# A minibinder against a bacterial muconolactone isomerase domain

The target is a bacterial protein containing a muconolactone isomerase domain, and the starting design is a helical minibinder of 92 residues.

Target sequence: MKFLIAVEPNPARQPPPEQLPQLLRAQADTLRAQLQSGKLDCVYSTGQGAGFGIADAASVEQVWERIAENPFALFWDITVTALGDPIALTEIQVRMVTAAQPVGATSRN

Starting design: SEEEEMQMLVDMLRHYLGMLKAGVLDDKQVRVMSIQVRRLLAKADELSEEARELLQEMKKDLKPLEAKYAKERRARERRRRRGGGRRRRRRS

The predicted pose of the binder on its target:
Amino acid sequence: MKFLIAVEPNPARQPPPEQLPQLLRAQADTLRAQLQSGKLDCVYSTGQGAGFGIADAASVEQVWERIAENPFALFWDITVTALGDPIALTEIQVRMVTAAQPVGATSRN
Amino acid sequence: SEEEEMQMLVDMLRHYLGMLKAGVLDDKQVRVMSIQVRRLLAKADELSEEARELLQEMKKDLKPLEAKYAKERRARERRRRRGGGRRRRRRS
Repeated sequence: MKFLIAVEPNPARQPPPEQLPQLLRAQADTLRAQLQSGKLDCVYSTGQGAGFGIADAASVEQVWERIAENPFALFWDITVTALGDPIALTEIQVRMVTAAQPVGATSRN
Repeated sequence: SEEEEMQMLVDMLRHYLGMLKAGVLDDKQVRVMSIQVRRLLAKADELSEEARELLQEMKKDLKPLEAKYAKERRARERRRRRGGGRRRRRRS
């Protein structure tokens, strides 16, 4: 199952400045390892400390375990969204619309 | 150095505990912090006494928040099922 993970910085929850170099290095190392292992399919920054990634995971709980590997995560506003397949959904809808055309007085599909 | 790294960890844990006691964490940050505390405590024999004490204090303070947010998630799920049942019946 695929999940969208979107993050942005929270101005009210900033790391102590002395810790920032260490947290940034830990973030880079964590993201690199997660990409290499397949825990993340992709990750991109969108500017000003915000970013997103796609995770392939068995559950939403597993996604949170991966987010928590990054010590910087406590300083983010985080959104996790389960992703579907819009092509597969559209194909199902085509079949349902087509099947809804039978001539029948007592039942419809 | 190892001593400097441990002091940086202790300072960060004090910052985390401060945020926790200030009540500024939402459900998502509580979840992240709970996972991180569990993972650090799994390596407790590599930590200083001060780091372990801070983690135990955080674990204690996190428990009521974990319970509160788990209850809130279950309540939202119950409302969604009651409100969503009409949608499912219209499609069946």

The binder presents two helices to the target. On the first, M8, M12, H15, Y16 and M19 lie across a surface that includes target R13, P16, Q19, L23, L74 and F75. The second, from K28 to R39, runs along target W64, E65, A68 and L74, and forms hydrogen bonds with the target's backbone.

All structures and binding effects described here come from computation, not experiment. Each variant makes one replacement in the best design so far, and the replacement is kept only if it is predicted to improve binding.

## 1. R38N

Following R38N, predicted affinity is maintained at about the starting level. R38, on the binder's second helix, forms a salt bridge with target E65, whereas the shorter, neutral asparagine makes no lasting contact. The bridge appears dispensable, perhaps because binder R39 also pairs with E65.

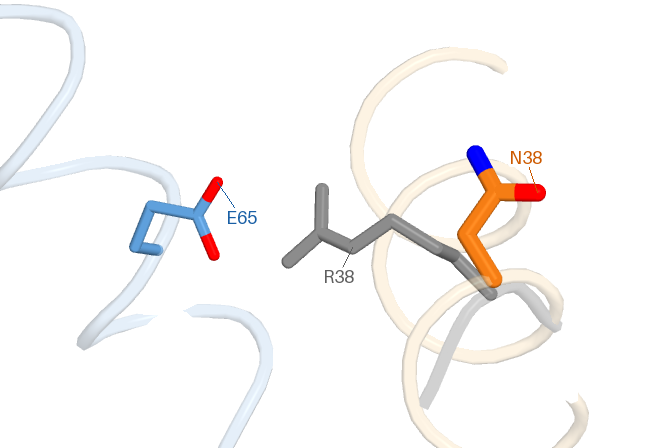
R38N near target E65, with the old side chain in gray, the new one in orange and target residues in blue. In every panel, a dashed line is a polar contact in that particular model; the description keeps to bonds found in a majority of the models.

## 2. I35F

The I35F variant should bind far less avidly than the starting design. Both side chains pack against target W64, E65 and A68 from the second helix. With phenylalanine, however, binder R38 and R39 lose their salt bridges to E65, and R39 loses its hydrogen bond to that residue's backbone. Although new packing appears elsewhere, the bulky ring probably disturbs the seating of the helix.

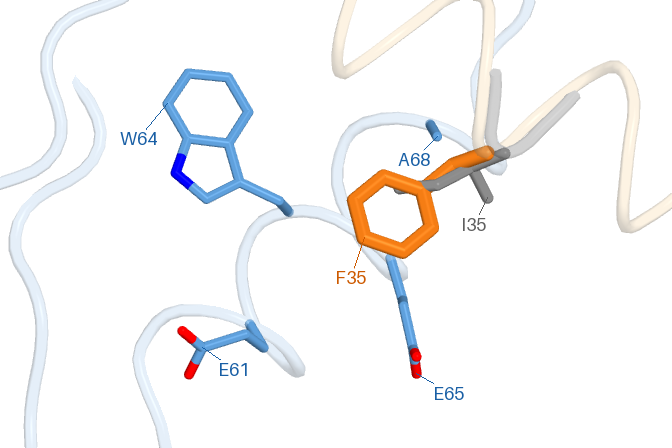
I35F with target E61, W64, E65 and A68.

## 3. R91A

The R91A variant is judged about equivalent to the starting design in predicted binding. Position 91 lies in the binder's fourth helix, where neither arginine nor alanine makes sustained contact with the target, so its charge probably matters little to recognition.

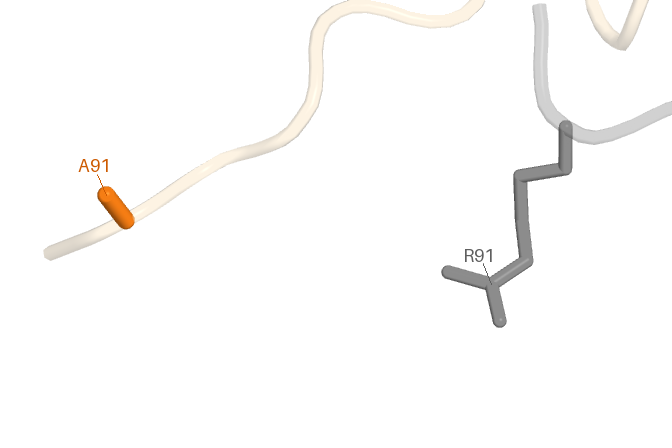
R91A, with the old binder laid onto the new pose and no target residue near enough to draw.

## 4. V24L

Introduced into this binder, V24L is a predicted improvement, and the variant becomes the best design so far. In the loop between the first two helices, valine only grazes target R13. Leucine packs against it, and a backbone hydrogen bond to R13 appears. Arginine has a nonpolar stem beneath its charged tip, and leucine's extra reach plausibly lets the loop settle against it.

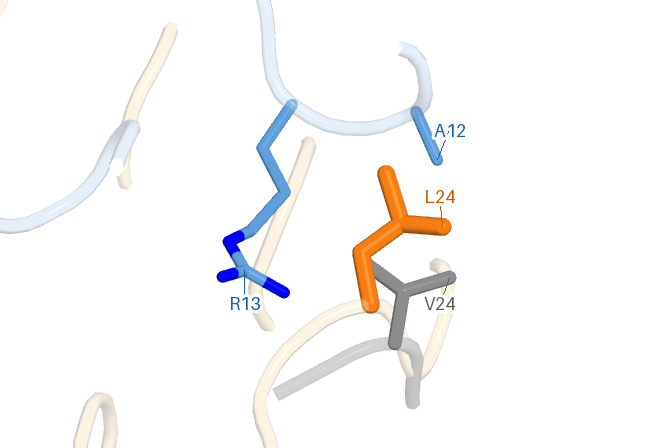
V24L with target A12 and R13.

## 5. Y16L

Predicted affinity increases following Y16L, which is carried forward alongside V24L. In the best design so far, this first-helix tyrosine packs on target L74 and F75 and hydrogen-bonds to the backbone of P71. Leucine gives up the bond but keeps the packing, while binder M8 gains contact with target Q19 and binder M12 with F75. The smaller side chain may let the helix fit the hydrophobic surface more closely.

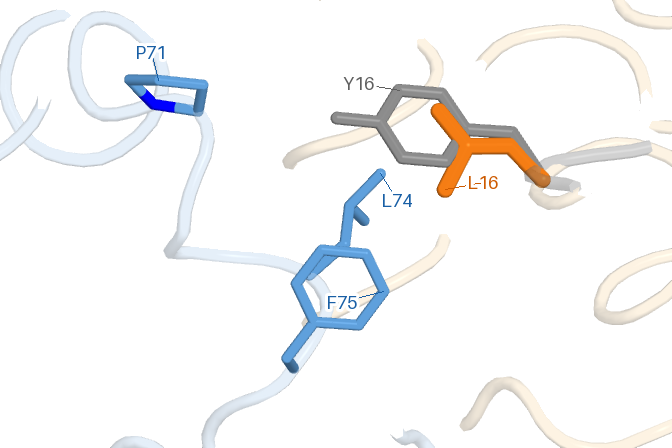
Y16L with target P71, L74 and F75.

## 6. I35E

The I35E variant is expected to bind far less avidly than the best design so far. No reliable bound arrangement emerges, so its contacts cannot be described. A likely difficulty is that glutamate puts a negative charge beside target E65, in place of isoleucine's nonpolar packing on W64 and A68.

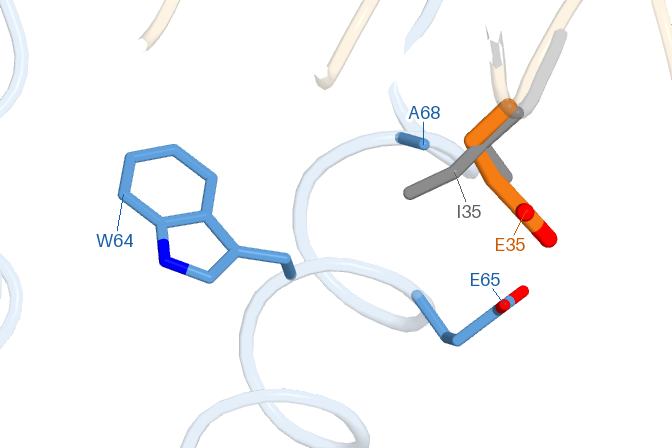
I35E laid onto the earlier design's pose, with target W64, E65 and A68.

## 7. M12F

Compared with the best design so far, M12F is judged roughly equal in computed binding. From the first helix, methionine contacts target P16, Q19, L23 and F75. Phenylalanine keeps all but Q19, against which binder M8 also stops packing. The largely nonpolar site seems to accept either a flexible chain or a ring, and methionine stays.

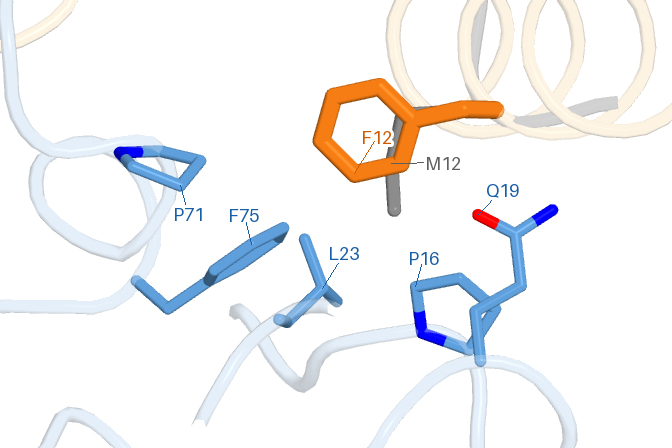
M12F with target P16, Q19, L23, P71 and F75.

## 8. M12E

M12E is a predicted setback for binding. Methionine's packing gives way to glancing contacts with target Q19, L23 and P71. Binder M8 loses both its packing and its backbone hydrogen bond with Q19, although binder D11 picks up such a bond. Together with M12F, this suggests that hydrophobic character matters more here than exact shape.

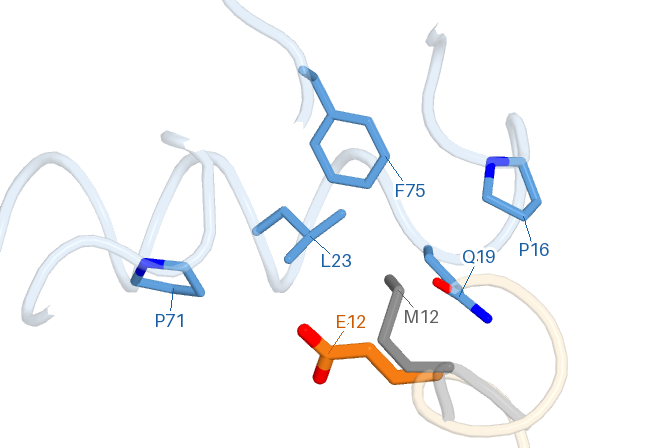
M12E with target P16, Q19, L23, P71 and F75.

## 9. Q29D

Following Q29D, modelled affinity decreases. Near the start of the second helix, glutamine packs on target R13 and L74 and hydrogen-bonds to the backbone of W76. Aspartate trades these contacts for a salt bridge with R13. Meanwhile, binder L24 stops packing on R13, binder M19 leaves target F75, and the positive binder K28 ends up near the equally positive R13. The new ion pair may cost more in its surroundings than it contributes.

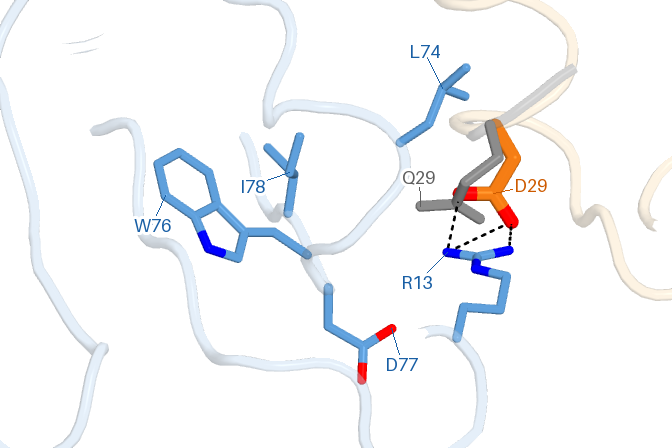
Q29D with target R13, L74, W76, D77 and I78.

## 10. H15A

The H15A variant should bind much less avidly than the best design so far. This first-helix histidine packs on target P16 and F75 and hydrogen-bonds to the backbone of Q14, whereas alanine merely brushes P16. Binder M8 and M12 also lose some packing. New polar contacts from binder D26 and Q29 to target R13 apparently cannot make up for the missing ring.

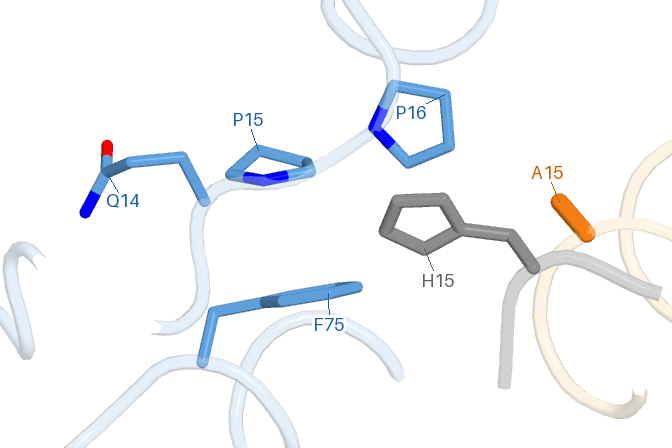
H15A with target Q14, P15, P16 and F75.

## 11. M33I

Set against the best design so far, M33I is judged far worse in predicted binding. Both residues pack on target L74 from the second helix. Elsewhere, binder L24 loses its packing on target R13, and binder Q29 gains a hydrogen bond to it. These shifts do not readily explain so large an effect, though isoleucine's rigid branching may fit less well than flexible methionine.

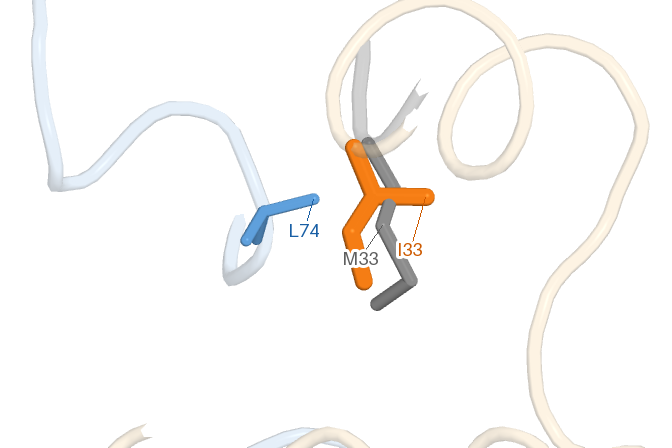
M33I with target L74.

## 12. I35K

Introduced into this binder, I35K is a large predicted setback. Lysine keeps isoleucine's packing partners and adds salt bridges to target E61 and E65, while binder Q29, Q36 and R39 gain hydrogen bonds. The contacts look favorable and do not account for the result. One possibility is that partly burying a charge costs more than the ion pairs return.

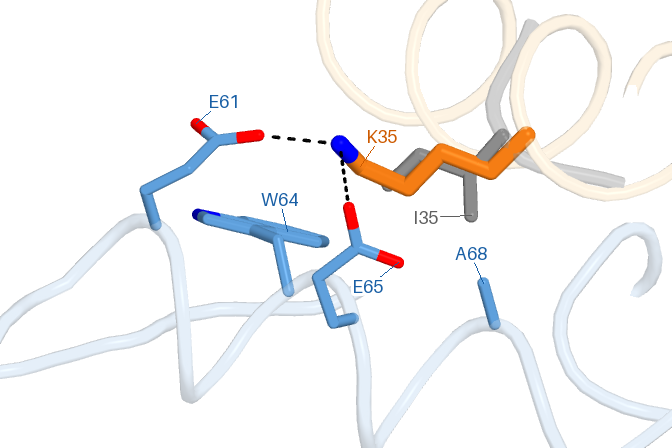
I35K with target E61, W64, E65 and A68.

## 13. I35Y

Predicted affinity falls sharply following I35Y. Tyrosine still packs on target E65 and A68 but loses W64, and, as with phenylalanine, binder R38 and R39 lose their bonds to E65. Aromatic, acidic and basic replacements all fare poorly here, suggesting that the site needs a side chain that is both compact and nonpolar.

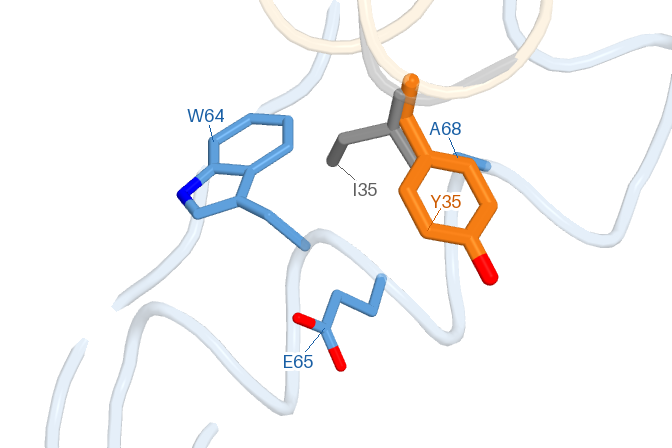
I35Y with target W64, E65 and A68.

## 14. K28F

The K28F variant is expected to bind less avidly than the best design so far. Lysine, early in the second helix, packs on target W64 and hydrogen-bonds to the backbone of I78. Phenylalanine spreads over W64, I78, T79 and V80 but loses that bond, and binder V32 loses contact with W64. Broader packing seems a poor exchange for these interactions.

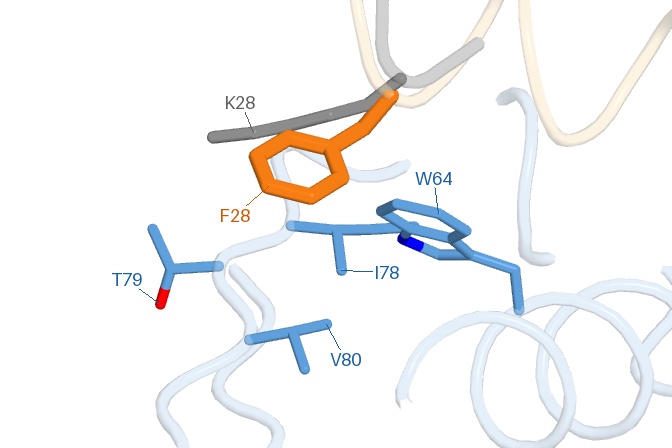
K28F with target W64, I78, T79 and V80.

## 15. H15I

Against the best design so far, H15I is judged much worse in computed binding. Isoleucine packs on target P16 but lacks histidine's contact with F75 and its hydrogen bond to Q14, and binder M12 loses target L23. As neither alanine nor isoleucine substitutes, the site probably benefits from histidine's combination of a flat ring and a hydrogen-bonding group.

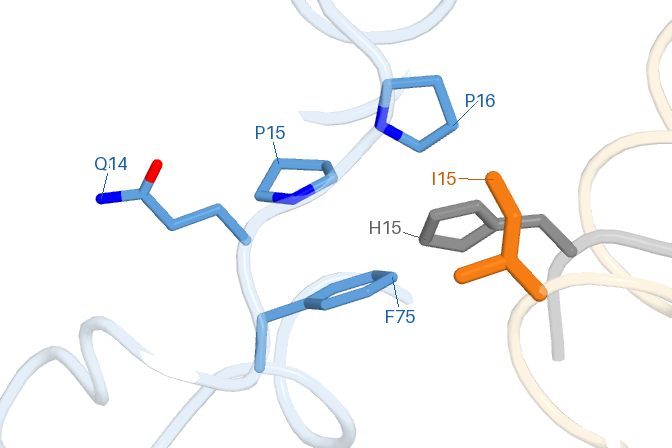
H15I with target Q14, P15, P16 and F75.

## 16. M8Q

M8Q is predicted to be a broadly neutral change. Methionine, early in the first helix, packs on target Q19 and Q22. Glutamine loses this packing, but the backbone hydrogen bond to Q19 survives. Side-chain contact with these polar residues appears to add little, and methionine is retained.

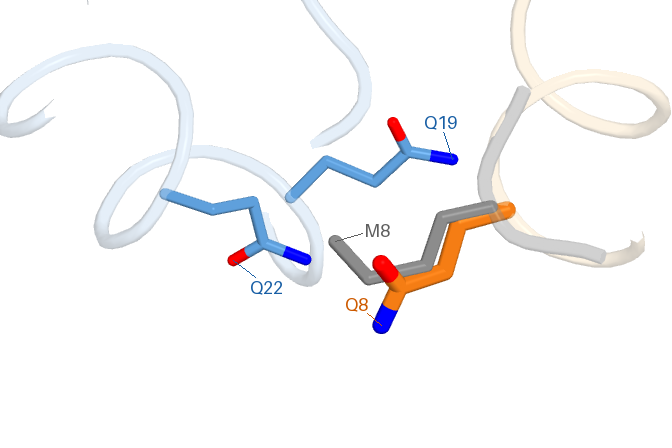
M8Q with target Q19 and Q22.

## 17. Q29S

Predicted affinity increases following Q29S, and the replacement is kept. Serine gives up glutamine's hydrogen bond to the backbone of target W76 and only lightly touches R13 and L74, while binder V32 gains packing on target A73. The contacts explain the gain only in part. A small, neutral residue may let the helix settle without the rearrangement around R13 seen with aspartate.

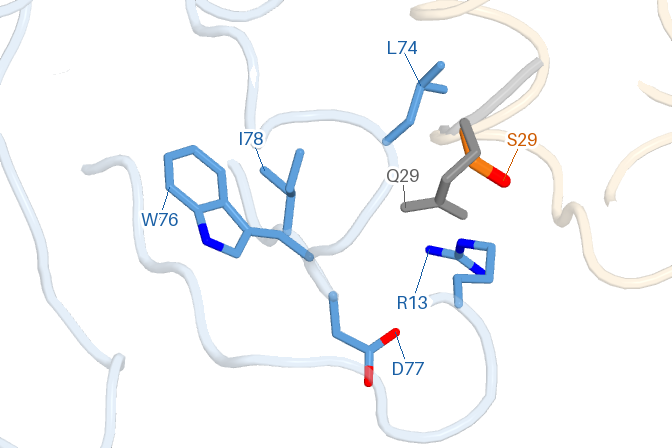
Q29S with target R13, L74, W76, D77 and I78.

## The resulting design

The best design overall combines V24L, Y16L and Q29S. It is predicted to bind far better than the starting design, and its interface is modelled with confidence.

Final sequence: SEEEEMQMLVDMLRHLLGMLKAGLLDDKSVRVMSIQVRRLLAKADELSEEARELLQEMKKDLKPLEAKYAKERRARERRRRRGGGRRRRRRS

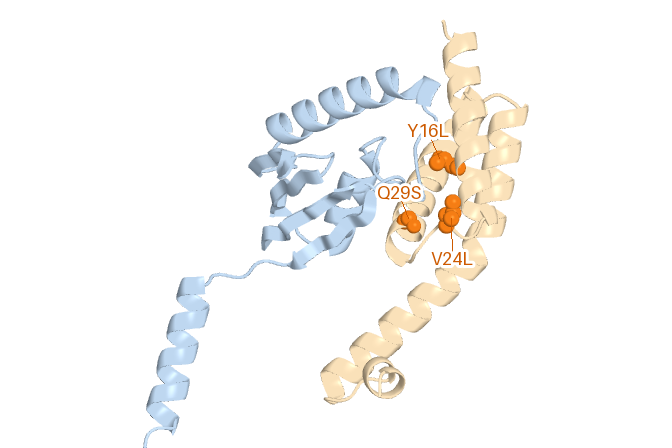
The final complex, with the target in pale blue, the binder in pale orange and the side chains that differ from the start as orange spheres.

## What this target wants from a binder

The predictions favor close nonpolar packing supported by hydrogen bonds to the target's backbone. On the binder's first helix, that means histidine at 15 against target Q14, P16 and F75, leucine at 16 against L74 and F75, and methionine or phenylalanine at 12. In the loop, leucine at 24 suits target R13.

On the second helix, they favor lysine at 28 for the backbone of target I78, small neutral serine at 29, methionine at 33 against L74, and isoleucine at 35 against W64, E65 and A68. Binder M19, R31, V32, Q36 and R39 also make contacts, but their preferences are untested. Positions 8, 38 and 91 tolerate the replacements tried.

The predictions argue against rings or charges at 35, acidic residues at 12 and 29, alanine or isoleucine at 15, isoleucine at 33 and phenylalanine at 28. On this surface, an added salt bridge or a wider contact area is no assurance of better predicted binding.